Engineer: This site on an S24 family peptidase mixes greasy strand side chains with charged residues and exposed backbone. How does a minibinder cover the first while satisfying the rest?

The target is: MGNELHASRASHEQLTELLSPSSQIRRLRVLDDAMRGTICAGDIITVDTGNRDIDSGHCYLVVSEGAVRVRRLSFEGAVLSVNADSPDKTSYPDAIVAAGADDFVVLGRVIDRQGDKGL

The starting binder is: QFGVNFNEGFSEAFGLIDVPLIIIMYKQALEKYKKGKGKKMFERMKKILREMLKHPEDFEEEELQALRDALEDLEAQ

Co-folded model of the target and the binder:
Amino acid sequence: MGNELHASRASHEQLTELLSPSSQIRRLRVLDDAMRGTICAGDIITVDTGNRDIDSGHCYLVVSEGAVRVRRLSFEGAVLSVNADSPDKTSYPDAIVAAGADDFVVLGRVIDRQGDKGL
Amino acid sequence: QFGVNFNEGFSEAFGLIDVPLIIIMYKQALEKYKKGKGKKMFERMKKILREMLKHPEDFEEEELQALRDALEDLEAQ
């Protein structure tokens, strides 16, 4: 789609190719406190949806138990721990996910956060 | 409250619906489904897409077309 109406309009394939790196980067406002200590409610996170390889100990956007969540993922031998950074484990319990789990999907790696400390 | 709330569990942590993210979710759900896995996620994605398309005024035309194409793809399985 050309957002300029005239001389700079590129072909659909050229626009798609030029936009691919930026289209993999999504910015989302987090509304819950699951990652309290690292990411607070109201923060804007930047997610690289082109990076779905799990690097142990880092934050990811996931679908877990039917909801989109931000969690810290770590390999624990043959299983994956899916942890909330919040100390409130009643509201935000940690989970263990077996390989090939039916209701778990990694959507991308959280690479930045922006919140009140930046003001 | 941001955005369209069509799945209480889905949208509670994020107020705004990001169509590119929905498309990524649909593609991953379809890939798992074709491998004989992820039926719950597959059905959930169909429900999400149907609900989003009930409110076309919330989306740009290119977004609507992507959502329609995604739903058609899932329903053809």

Analyst: A binder loop and helices lie across target L28, L61, V68 and L107, while binder D18 pairs with target R26. All structures and outcomes here are predictions, with no measurements behind them.

Engineer: Does binding survive the binder mutation E62P intact?

Analyst: Yes, it is predicted to. Neither side chain makes steady target contact from this spot in helix 3. The pose shifts, but the starting design stays.

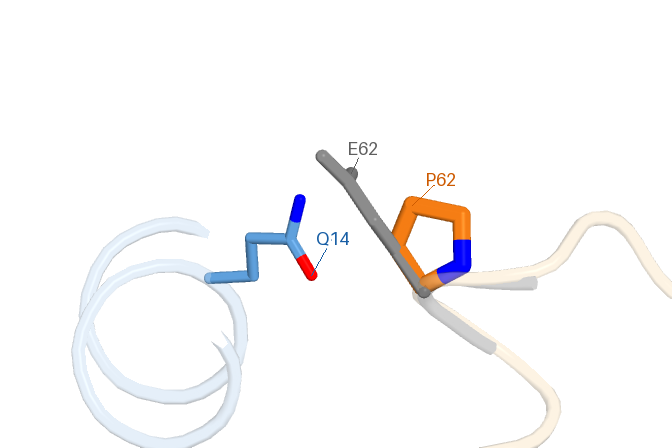
E62P near target Q14, with the old binder overlaid on the new pose, the old side chain gray, the new one orange and the target blue. Throughout, dashed lines are the polar contacts of just the one model drawn; the description keeps to bonds found in a majority of the models.

Engineer: So if I introduce R44L, does binding go down?

Analyst: No, predicted binding goes up, making this the best design so far. In helix 2, leucine rests against target G66 as arginine does. The pose shifts, and binder F10 and G15 gain backbone hydrogen bonds to target V68 and R29, so the benefit may be indirect.

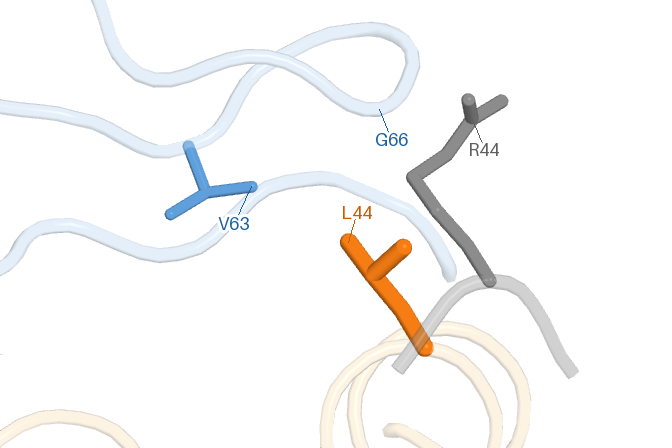
R44L beside target V63 and G66.

Engineer: Evaluate the effect of F14Y on affinity.

Analyst: Predicted affinity decreases. This loop phenylalanine nestles among target L28, V30, L61, V68, R69 and V70. Tyrosine hydrogen-bonds to the V70 backbone but loses L28 and L61, and the loop's newly gained backbone bonds disappear. A hydroxyl probably suits this greasy patch poorly.

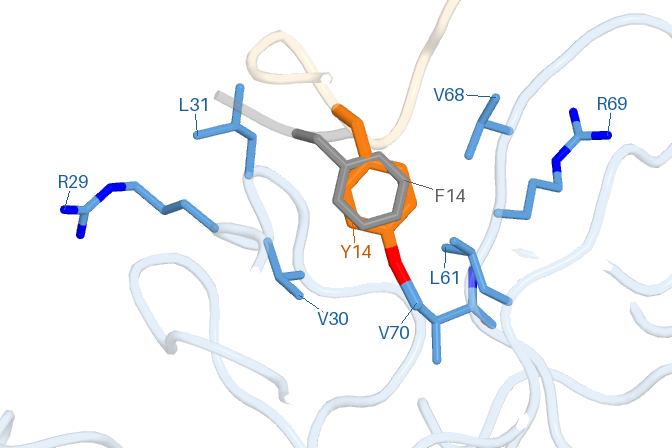
F14Y among target V30, L61, V68, R69 and V70.

Engineer: Is complex formation favoured or disfavoured by F14W?

Analyst: Disfavoured, in the prediction. Tryptophan holds none of phenylalanine's contacts, the pose moves, and binder F10 and A13 lose their backbone bonds to the target. The larger ring seems not to fit.

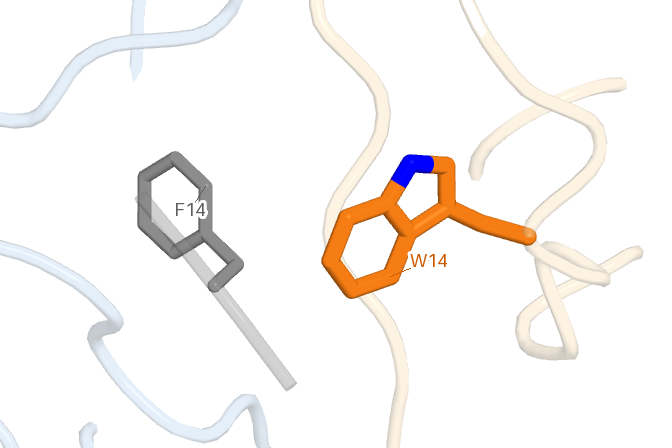
F14W, with the old binder overlaid on the new pose.

Engineer: Does binding survive G15D intact?

Analyst: Yes, modelled binding is about unchanged. Aspartate keeps this loop position's backbone bond to target R29, adds a salt bridge to it and touches target L31. However, binder F10 loses its bond to target V68 as the pose shifts, perhaps cancelling the gain. Glycine stays.

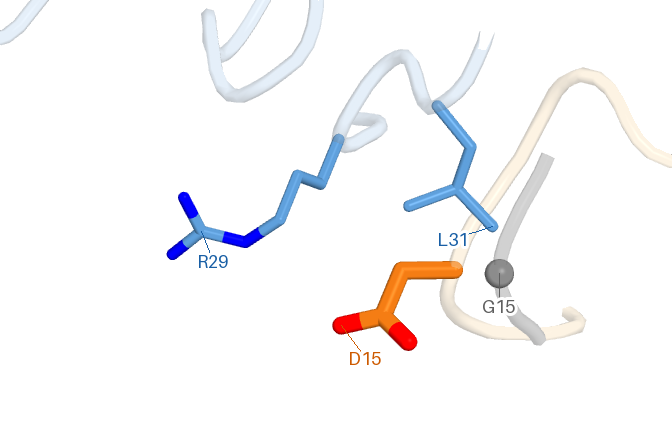
G15D beside target R29 and L31.

Engineer: If I introduce L21V, does binding go down?

Analyst: No, it is predicted to hold steady. This helix 1 position trades target L28 and L61 for R26. New contacts elsewhere, including binder I23 against target L15, may compensate. Leucine stays.

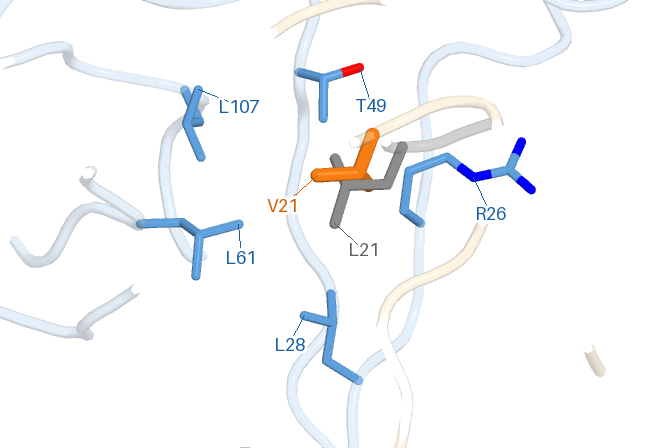
L21V near target R26, L28 and L61.

Engineer: Evaluate the effect of D69E on affinity.

Analyst: Computed affinity increases, and the mutation joins R44L in the best design so far. Neither acid makes steady target contact from helix 3 in this comparison, so the contacts don't explain the gain.

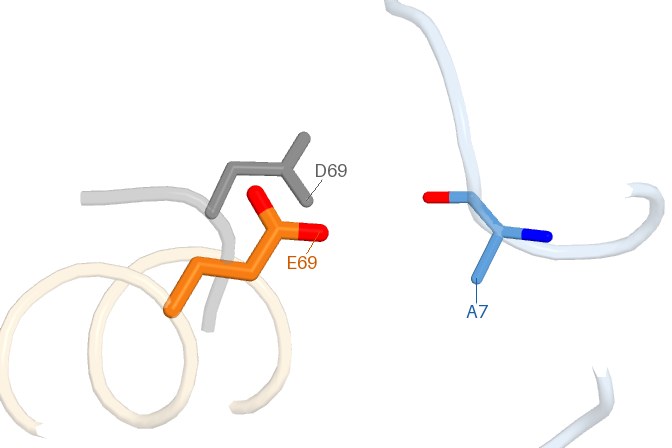
D69E near target A7.

Engineer: Is complex formation favoured or disfavoured by L21I?

Analyst: It is predicted to be disfavoured. Isoleucine keeps target L28 but exchanges L61 for R26. Like valine it misses L61, but this candidate gains nothing elsewhere, which may account for the difference.

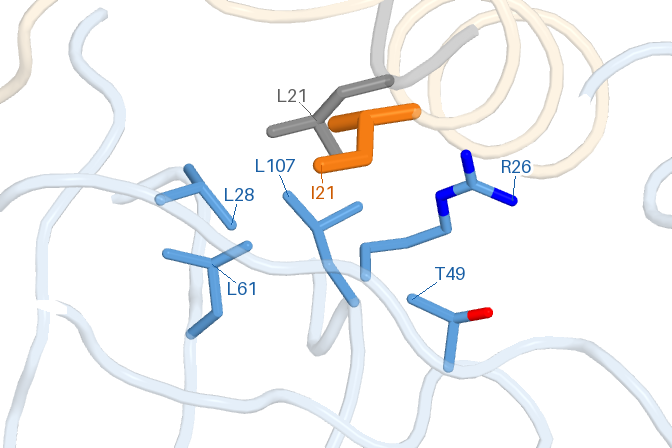
L21I near target R26, L28 and L61.

Engineer: Does binding survive L21M intact?

Analyst: No, it is expected to weaken. Methionine leaves target L28 and L61 for R26 and T49, the pose shifts, and binder F10 loses its backbone bond. New contacts with target D102 and V105 apparently fail to compensate.

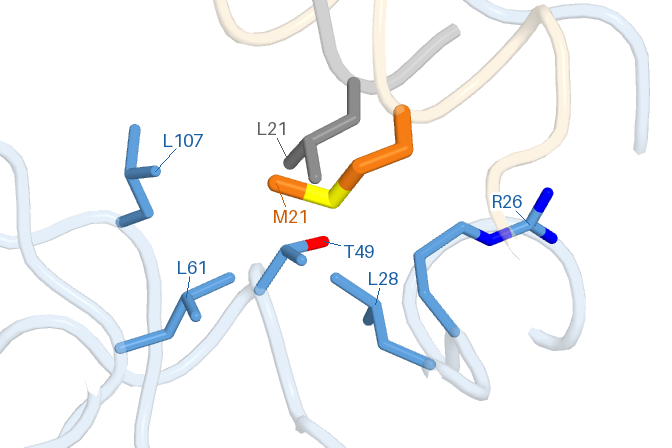
L21M near target R26, L28, T49 and L61.

Engineer: So if I introduce A13K, does binding go down?

Analyst: Yes, predicted binding drops sharply. Lysine keeps alanine's backbone bond to target L31 and adds a salt bridge to neighbouring D32. Yet the pose moves, breaking binder F10's bond to target V68 and parting binder Q28 from target V105. The long side chain may unseat the loop.

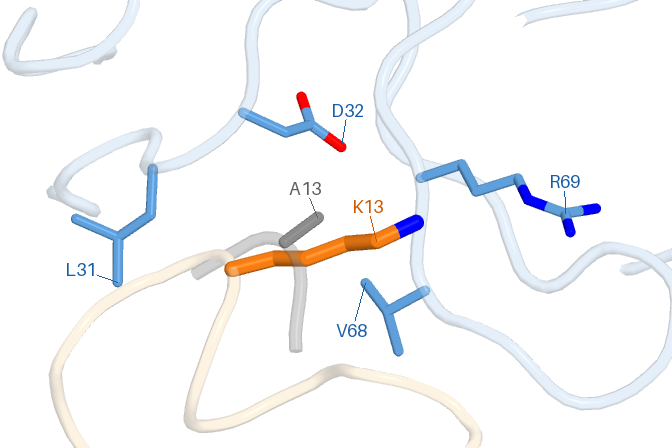
A13K beside target L31 and D32.

Engineer: Evaluate the effect of M41F on affinity.

Analyst: Predicted affinity increases, and this candidate becomes the best design so far. From helix 2, methionine touches target V63, D103, F104 and V105. Phenylalanine keeps V63 and V105, and its backbone bonds to that of target D102. The rigid ring may seat the helix better, though helix 1 also gains and loses contacts.

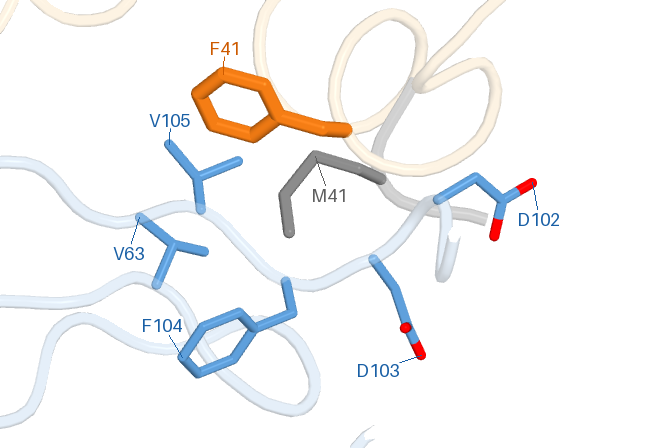
M41F beside target V63, D102 and V105.

Engineer: Is complex formation favoured or disfavoured by M25Y?

Analyst: Strongly disfavoured, by prediction. Methionine in helix 1 lies against target V68 and L107. Tyrosine leaves V68, reaches target T49 and L61, and hydrogen-bonds to the L107 backbone. The pose shifts, and V68 loses its bond with binder F10 and its contact with binder I17. The bulky ring probably forces this rearrangement.

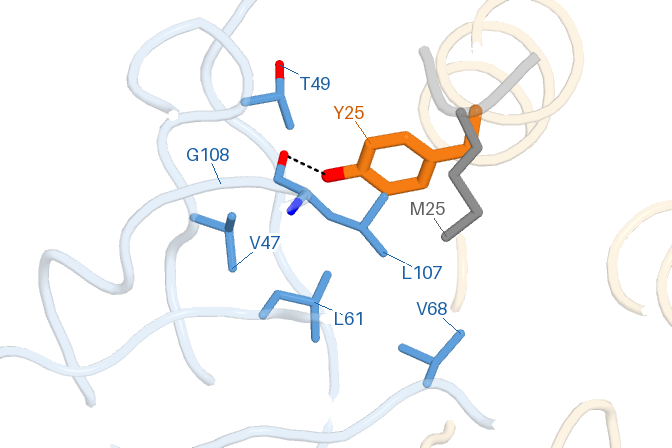
M25Y among target T49, L61, V68 and L107.

Engineer: Does binding survive L16I intact?

Analyst: Yes, intact in the model. Neither isomer engages the target steadily from this loop position. Binder G15's bond to target R29 and binder L21's contact with target R26 lapse without evident cost. Leucine stays.

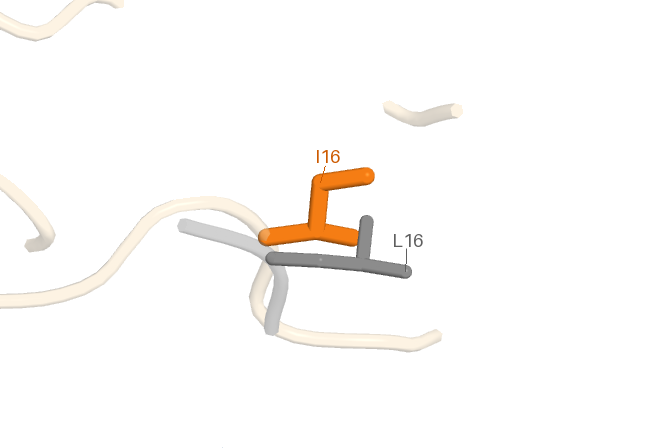
L16I in the binder.

Engineer: If I introduce E12K, does binding go down?

Analyst: No, computed binding holds steady. Either loop residue only grazes target L31, which may be why reversing the charge matters so little. The mutation isn't carried forward.

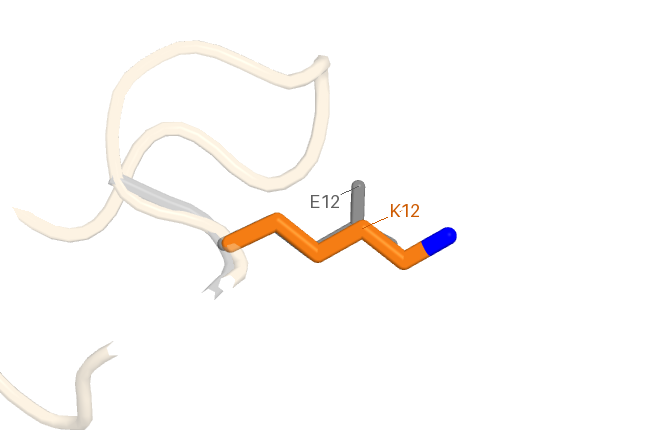
E12K in the binder.

Engineer: Evaluate the effect of E63R on affinity.

Analyst: Expected affinity decreases. Glutamate in helix 3 leans on target L18, which arginine only brushes. Binder I17 and M25 also lose target V68, and binder K27 loses its bond to the target L19 backbone, suggesting a disturbance that spreads across the interface.

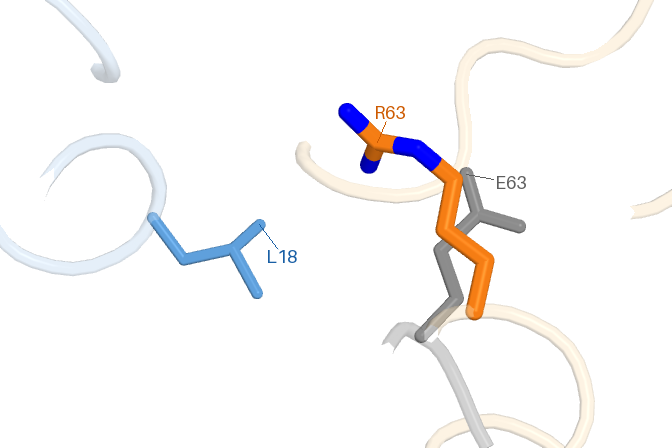
E63R beside target L18.

Engineer: Is complex formation favoured or disfavoured by K39Y?

Analyst: Neither; predicted formation is unaffected. Lysine in helix 2 hardly reaches target D102, whereas tyrosine rests against it and hydrogen-bonds to it through the binder backbone. That brings no evident benefit, so lysine stays.

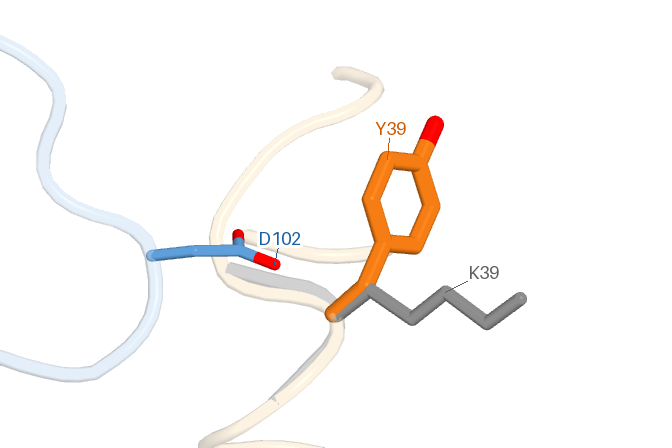
K39Y beside target D102.

Engineer: Which design is best overall?

Analyst: The one carrying R44L, D69E and M41F. It is predicted to bind far better than the start, with a confidently modelled interface.

Its sequence is: QFGVNFNEGFSEAFGLIDVPLIIIMYKQALEKYKKGKGKKFFELMKKILREMLKHPEDFEEEELQALREALEDLEAQ

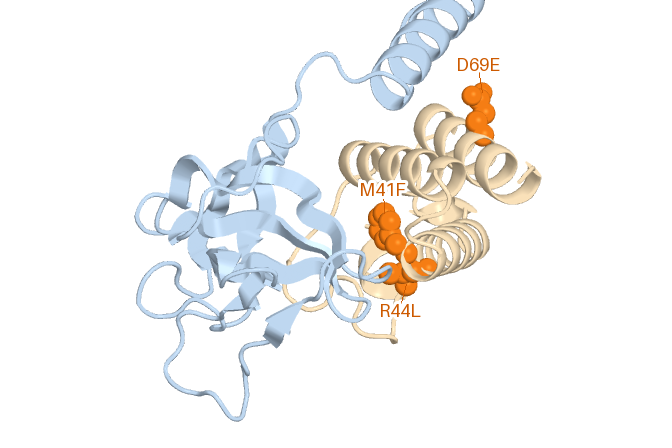
The final complex, with the target pale blue, the binder pale orange and the M41F, R44L and D69E side chains as orange spheres.

Engineer: What does this target want from a binder?

Analyst: The predictions favour a loop that combines backbone pairing with a well-fitted nonpolar ring. Binder F10, A13 and G15 bond to the backbone of target V68, L31 and R29, while binder F14 covers the greasy strands, outperforming tyrosine and tryptophan. Small alanine does far better than lysine at position 13, and binder D18 supplies an acid for target R26, though no mutation tests it.

On the binder's helices, they favour leucine at 21, with valine tolerated, flexible methionine at 25, phenylalanine at 41 and leucine at 44. Helix 3 lies along target L15, L18 and L19 in the final model, and does better with glutamate at 63 and 69.

They argue against extra bulk at binder positions 13, 14 and 25, isoleucine or methionine at 21, and arginine at 63. Above all, they favour preserving the overall fit, since a new salt bridge or hydrogen bond brings no predicted gain here when the loop's backbone pairing is lost along the way.